# Shaping an antibody against a PqqD family protein

A phenylalanine in a loop of the target, a PqqD family protein from Rathayibacter, sits among several side chains of the starting antibody's heavy chain. Nearby, a target helix bearing acidic, polar and hydrophobic residues meets both chains of the Fv.

Target: MTTVDPGALDHAVWARSDQLAFVEDDTEAVLLDLLSPFPVPLVLKGTAHAIWRRLEHPSTTVEILAGLADEYGVPREVLEEDVLSFLLQLSTADVVHRLPSR

Starting Fv: VH: EVQLVQSGAEVKKPGASVKVSCKASGYTFTDYLISWVRQAPGQRLEWMGYIYPGNGITKYNEKFTGRVTITRDTSASTAYMELSSLRSEDTAVYYCARNLRELLRKPIIILAYWGQGTLVTVSS VL: DIQMTQSPSSLSASVGDRVTITCRASQDINYALNWYQQKPGKAPKLLLYYFFKRQSGVPSRFSGSGSGTDYTLTISSLQPEDFATYFCQQSKSLPTTFGGGTKVEIK

Predicted structure:
Amino acid sequence: MTTVDPGALDHAVWARSDQLAFVEDDTEAVLLDLLSPFPVPLVLKGTAHAIWRRLEHPSTTVEILAGLADEYGVPREVLEEDVLSFLLQLSTADVVHRLPSR
Amino acid sequence: EVQLVQSGAEVKKPGASVKVSCKASGYTFTDYLISWVRQAPGQRLEWMGYIYPGNGITKYNEKFTGRVTITRDTSASTAYMELSSLRSEDTAVYYCARNLRELLRKPIIILAYWGQGTLVTVSS
Amino acid sequence: DIQMTQSPSSLSASVGDRVTITCRASQDINYALNWYQQKPGKAPKLLLYYFFKRQSGVPSRFSGSGSGTDYTLTISSLQPEDFATYFCQQSKSLPTTFGGGTKVEIK
Repeated sequence: MTTVDPGALDHAVWARSDQLAFVEDDTEAVLLDLLSPFPVPLVLKGTAHAIWRRLEHPSTTVEILAGLADEYGVPREVLEEDVLSFLLQLSTADVVHRLPSR
Repeated sequence: EVQLVQSGAEVKKPGASVKVSCKASGYTFTDYLISWVRQAPGQRLEWMGYIYPGNGITKYNEKFTGRVTITRDTSASTAYMELSSLRSEDTAVYYCARNLRELLRKPIIILAYWGQGTLVTVSS
Repeated sequence: DIQMTQSPSSLSASVGDRVTITCRASQDINYALNWYQQKPGKAPKLLLYYFFKRQSGVPSRFSGSGSGTDYTLTISSLQPEDFATYFCQQSKSLPTTFGGGTKVEIK
């Protein structure tokens, strides 16, 4: 069942905000917006942390999914809904940006 | 297991104030935004504002500015909404609701868990 | 403020029917559209968030689609427990705003 148009977002390019400070290790990333009126750390663990790591360089939705699928040894379809919904939320929250189309 | 339990129904006269409580359990109270939302009979839901219980920061819908105050008591895991200068059109069910996820960089209001609602009736 | 317009305001349907409810935003909300179910005398219940993602415990017969300003909730095979009012909500910007609702009634 298709509830999303994957073709419309497959080639969307995502990049980390350059306005966030962060530290990370093998298991988590801790992000802080020092300019925010809400100076509360955001802790990314598990799959959320894996997505964050895949954005060290700007990456497309397809590239992120492929990397995660390979890392976890699962079909891309298992990850699609969670990964896409999370990227969209991070974009609304200005943690990542969807770059202009090329 | 996330629960939000609200105080009981209130009957008020125009010009009075009402304070509704919302006791949270089953999660870390300080980590999630709590919003207040009202619904007048037969009307759509209206978002009134939120509080971040960890630091007490609030944001209000401009429609209610000057009349609504949202507070919390972290030791009691309880949020409060006070609406002043009540009018008959303030008759509604008032809900507290917890956000789906912990605060991101900006608030994204997705109301995953709801209190049972508190009817406030304003009549002369 | 972003206005949310739902259609239809009500509909009658039978168990097993496919039901479609639409929601239009007054400006682009970039997928930040959530759906709630509300039964009489009860608090709303979150069904879908970010237009398509089902909340935990929501049956797969509920699905969402859309983009930009236009979004749709579909119930693929209506069940007796699905007779309720459904609301959309945008979470793109504050104040977050809700649609007027769609009442789904038994035929």

Every structure and binding outcome here comes from computation, and none from experiment. Numbering is sequential along each chain. Antibody residues are labelled heavy or light, and all others belong to the target. Each variant is compared with the template, the best design so far.

## 1. Heavy L104T

Heavy Leu104, in CDR-H3, rests against the target's Leu42, Gln89 and Ala93. With threonine here, the variant ranks lower and is set aside. The new residue only grazes Ala93, and is probably too short and polar to fill this largely hydrophobic spot.

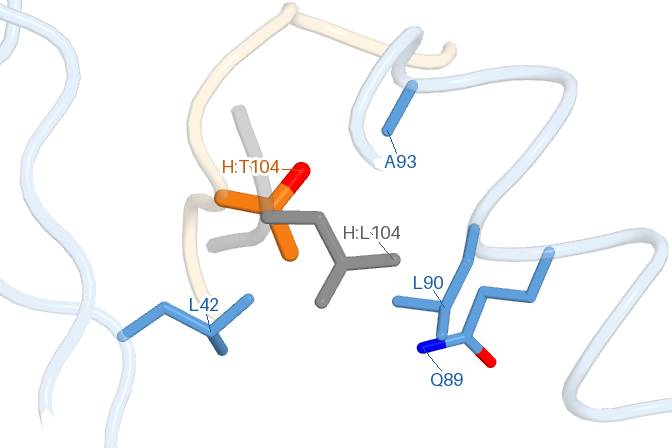
Heavy L104T near the target's Leu42, Gln89, Leu90 and Ala93, with the old side chain gray, the new one orange and target residues blue. These views use one predicted model apiece and draw its polar contacts as dashes; the text counts only contacts that most of the models share.

## 2. Heavy R101E and light K53R

Heavy Arg101 touches Phe86 and hydrogen-bonds to Gln89. Light Lys53, in CDR-L2, lies along Glu81 and Ser85 and forms a salt bridge with Asp82. Computed binding goes up, and this variant becomes the template.

Heavy Glu101 leaves Phe86 but still bonds to Gln89. Light Arg53 keeps the salt bridge and adds hydrogen bonds to Ser85 and the Glu81 backbone, as its broad guanidinium group allows. Either mutation could account for the gain.

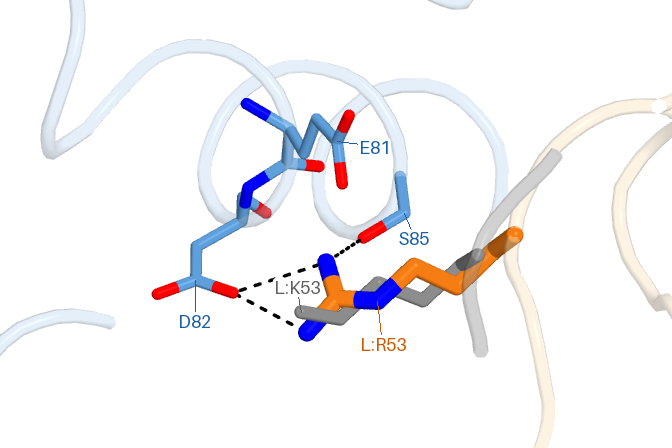
Light K53R beside the target's Glu81, Asp82 and Ser85.

## 3. Heavy K106R

Heavy Lys106 pairs with Asp94, touches Ala93 and hydrogen-bonds to the Thr92 backbone. Arginine ranks about the same, so lysine stays. The same interactions survive, suggesting that either positive side chain serves.

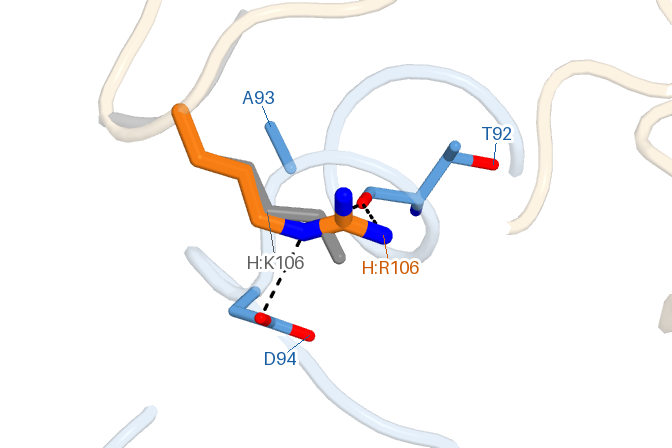
Heavy K106R with the target's Thr92, Ala93 and Asp94.

## 4. Heavy P107F and light F51Y

Heavy Pro107 leans on Phe38, the target's loop phenylalanine, while light Phe51 contacts Val4 and Leu88. By the model, the variant is far less likely to bind, and it is dropped. No reliable placement emerges. Removing proline may reshape CDR-H3, or the tyrosine hydroxyl may suit its nonpolar surroundings poorly.

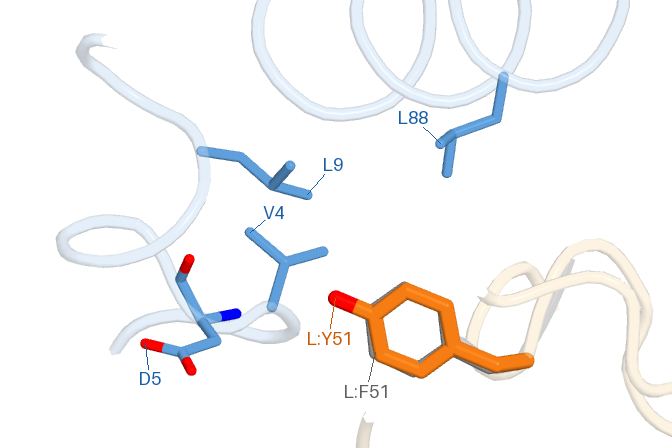
Light F51Y, laid onto the earlier design's pose, near the target's Val4, Asp5, Leu9 and Leu88.

## 5. Light A32M and F52Y

Light Ala32 just brushes Thr92, and light Phe52 lies against Val4, Glu81, Leu84 and Ser85. The modelled interface deteriorates sharply, leaving the template in place. The antibody's position becomes uncertain. Both mutations add bulk, so crowding is plausible, but neither can be singled out.

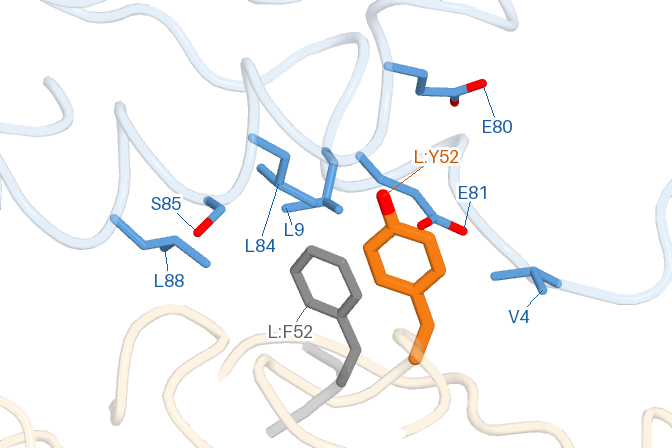
Light F52Y among the target's Val4, Leu9, Glu80, Glu81, Leu84, Ser85 and Leu88.

## 6. Light F52L

Here light Phe52 changes alone, at its seat on Val4, Glu81, Leu84 and Ser85. Leucine ranks far lower and is discarded. The model cannot settle on a bound arrangement, which suggests that hydrophobicity is insufficient and the broad, flat ring matters.

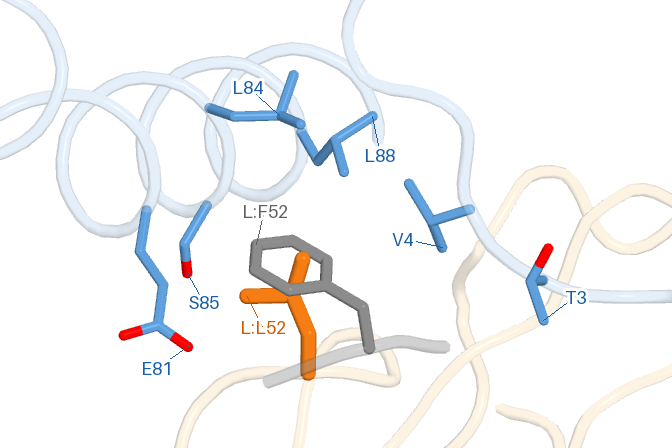
Light F52L near the target's Thr3, Val4, Glu81, Leu84, Ser85 and Leu88.

## 7. Light R53Y

Light Arg53 holds the salt bridge to Asp82 and hydrogen bonds to Ser85 and the Glu81 backbone. Tyrosine is predicted to destabilize the complex severely, so arginine remains. There is no dependable structure to inspect, but a neutral ring cannot form the salt bridge that both lysine and arginine make.

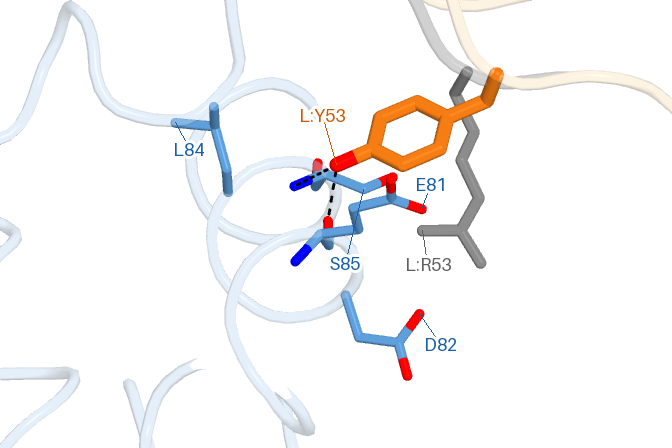
Light R53Y facing the target's Glu81, Asp82, Leu84 and Ser85.

## 8. Heavy L104I

Heavy Leu104, still against Leu42, Gln89 and Ala93, is exchanged for its isomer. The variant ranks higher and takes over as the template.

Isoleucine meets the same residues, and heavy Ile57 now reaches Pro37, so the contacts say little about the gain. Its shape may simply fit better. Threonine also branches at the beta carbon yet ranks below leucine, so hydrophobic bulk appears necessary.

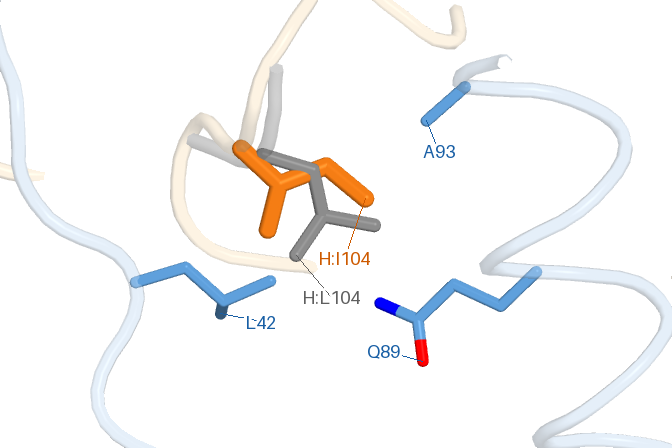
Heavy L104I against the target's Leu42, Gln89 and Ala93.

## 9. Heavy R105I

Heavy Arg105 forms a salt bridge with Asp33, hydrogen-bonds to the Asp94 backbone and touches Leu20, Ala93 and Val95. With isoleucine, the modelled interface improves, and the mutation is carried forward.

Heavy Ile105 gives up the polar bonds and settles against the strand residues Leu31, Leu32 and Leu42, together with Val95. Burying this hydrophobic patch probably repays more than the salt bridge, whose charges must shed water to pair.

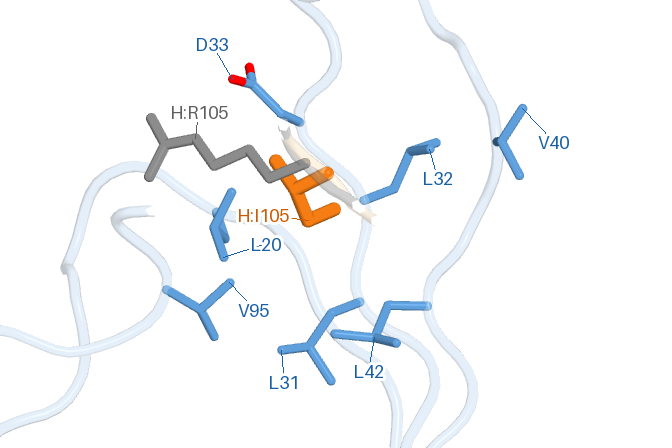
Heavy R105I among the target's Leu20, Leu31, Leu32, Asp33, Val40, Leu42 and Val95.

## 10. Light F51W

In the current template, light Phe51 contacts Leu9 and Leu88. Computed binding falls steeply with tryptophan, and phenylalanine is kept. The larger ring retains Leu88 but trades Leu9 for Leu84. Light Phe52 loses Ser85 and light Asn30 loses its hydrogen bond to Ser91, although light Tyr50 gains one to Thr92. The extra bulk seems to shift its neighbours.

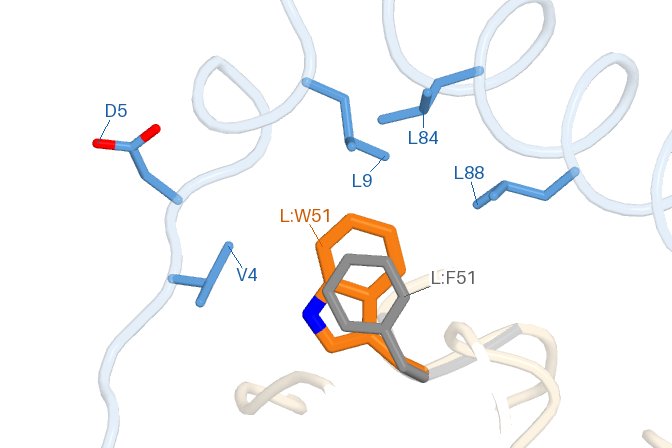
Light F51W near the target's Val4, Asp5, Leu9, Leu84 and Leu88.

## 11. Heavy I57T and E101D

Heavy Ile57, in CDR-H2, touches Phe38, and heavy Glu101 lies against Gln89 and hydrogen-bonds to it. Computed binding is essentially unchanged, and the template stands. Threonine still reaches Phe38 and aspartate still bonds to Gln89, which may explain why the shorter pair is tolerated.

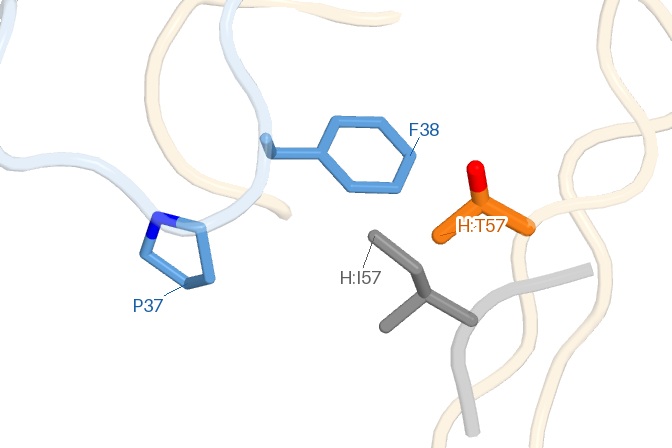
Heavy I57T beside the target's Pro37 and Phe38.

## 12. Light F52I

Light Phe52 now spans Val4, Glu81, Leu84, Ser85 and Leu88. Isoleucine makes binding much less likely, by the model, and is rejected. It keeps only Val4, while light Arg53 loses its hydrogen bond to Ser85. As with leucine, an aliphatic side chain seems unable to cover the helix as the ring does.

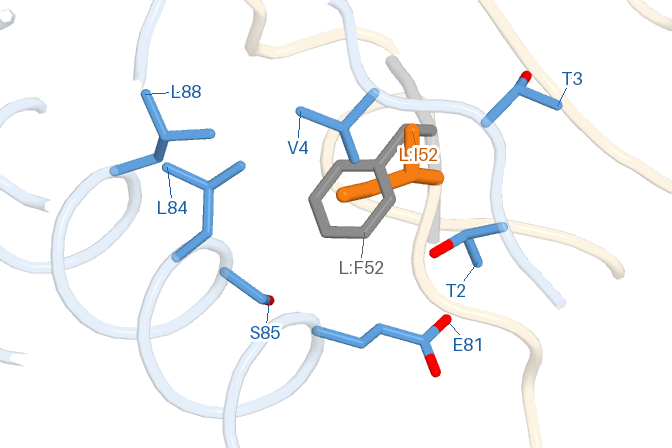
Light F52I near the target's Thr2, Thr3, Val4, Glu81, Leu84, Ser85 and Leu88.

## 13. Heavy Y50F and light F51Q

Heavy Tyr50 borders Phe38, and light Phe51 sits on Leu9 and Leu88. The pair ranks lower and is not retained. Heavy Phe50 preserves the Phe38 contact, whereas light Gln51 finds no lasting partner. A polar amide facing leucines is the likelier cause, though neither mutation is tested alone.

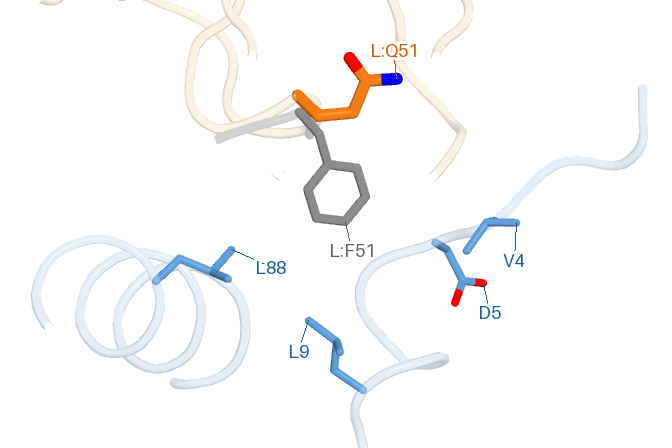
Light F51Q near the target's Val4, Asp5, Leu9 and Leu88.

## 14. Heavy L103Y and light Y31W

Heavy Leu103 touches Phe38, while light Tyr31, in CDR-L1, contacts Leu9 and Leu88. The ranking hardly moves, so the template is unchanged.

Heavy Tyr103 shifts to Val40. Light Trp31 keeps both leucines and extends to Ala8, Ala12, Trp14 and Arg98, but light Phe52 loses Leu88. Gains and losses may cancel, and a wider footprint need not raise predicted binding.

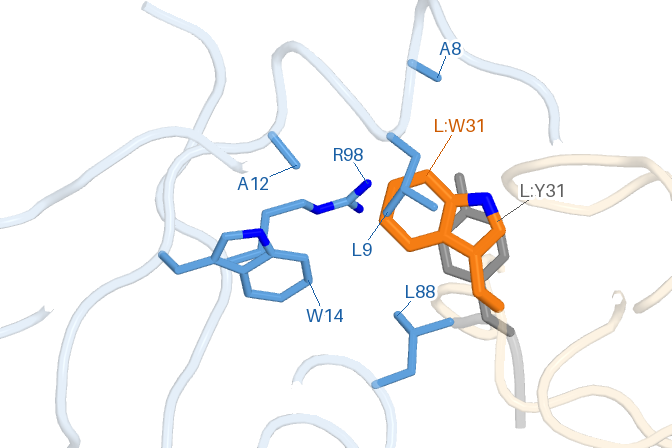
Light Y31W among the target's Ala8, Leu9, Ala12, Trp14, Leu88 and Arg98.

## 15. Heavy P107V and light Y50K

Heavy Pro107 adjoins Phe38, and light Tyr50 covers Leu88 and Gln89. Together these mutations are predicted to destabilize the complex greatly, and both are dropped. The model offers no trustworthy placement. Lysine may put a charge against Leu88, or CDR-H3 may need proline's rigidity, but each variant lacking that proline also carries another mutation.

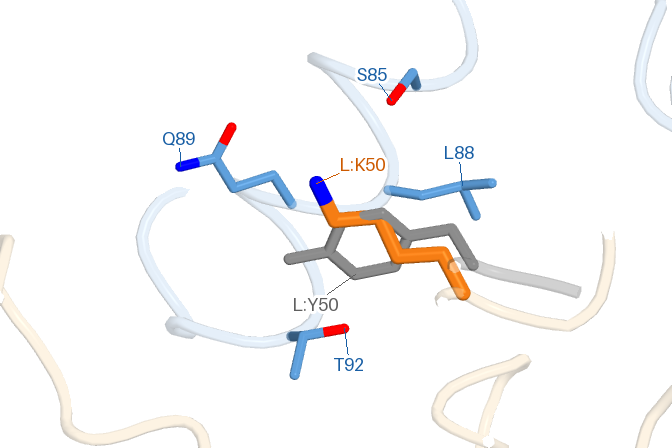
Light Y50K near the target's Ser85, Leu88, Gln89 and Thr92.

## The resulting design

The best design is variant 9, carrying heavy R101E, L104I and R105I with light K53R. It ranks far higher than the start, and its predicted interface is moderately confident.

Final Fv: VH: EVQLVQSGAEVKKPGASVKVSCKASGYTFTDYLISWVRQAPGQRLEWMGYIYPGNGITKYNEKFTGRVTITRDTSASTAYMELSSLRSEDTAVYYCARNLEELIIKPIIILAYWGQGTLVTVSS VL: DIQMTQSPSSLSASVGDRVTITCRASQDINYALNWYQQKPGKAPKLLLYYFFRRQSGVPSRFSGSGSGTDYTLTISSLQPEDFATYFCQQSKSLPTTFGGGTKVEIK

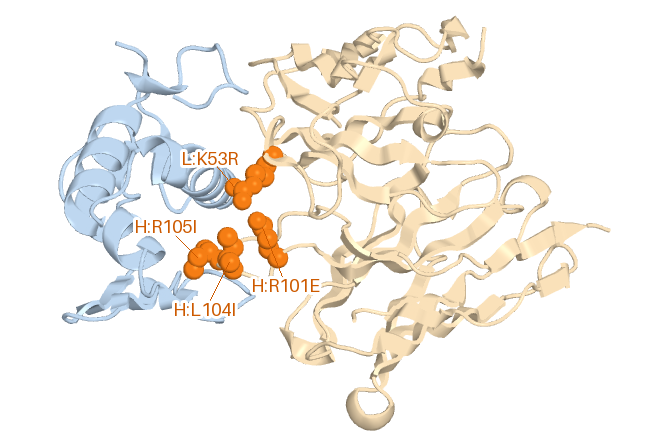
The whole final complex, with the target pale blue, the antibody pale orange and side chains that differ from the start as orange spheres.

## What this target wants

The predictions favor hydrophobic side chains at the tip of CDR-H3: isoleucine at heavy 104 against Leu42, Gln89 and Ala93, and at heavy 105 against Leu31, Leu32, Leu42 and Val95. Heavy Tyr50, Tyr52, Ile57, Leu103 and Pro107 surround Phe38, with some apparent latitude at heavy 50, 57 or 103 less firmly established because these changed only alongside other mutations.

Along the helix, the model prefers phenylalanine at light 51 and 52, with light Tyr31 and Tyr50 also covering Leu88. It favors positive charge at light 53 for Asp82, accepts lysine or arginine at heavy 106 for Asp94, and accepts either acidic residue at heavy 101 for hydrogen bonding to Gln89.

The predictions argue against a small polar residue at heavy 104, tryptophan at light 51, aliphatic residues at light 52 and tyrosine at light 53. Polar residues at light 51, lysine at light 50 and replacement of heavy Pro107 also warrant caution, though that evidence comes only from paired mutations.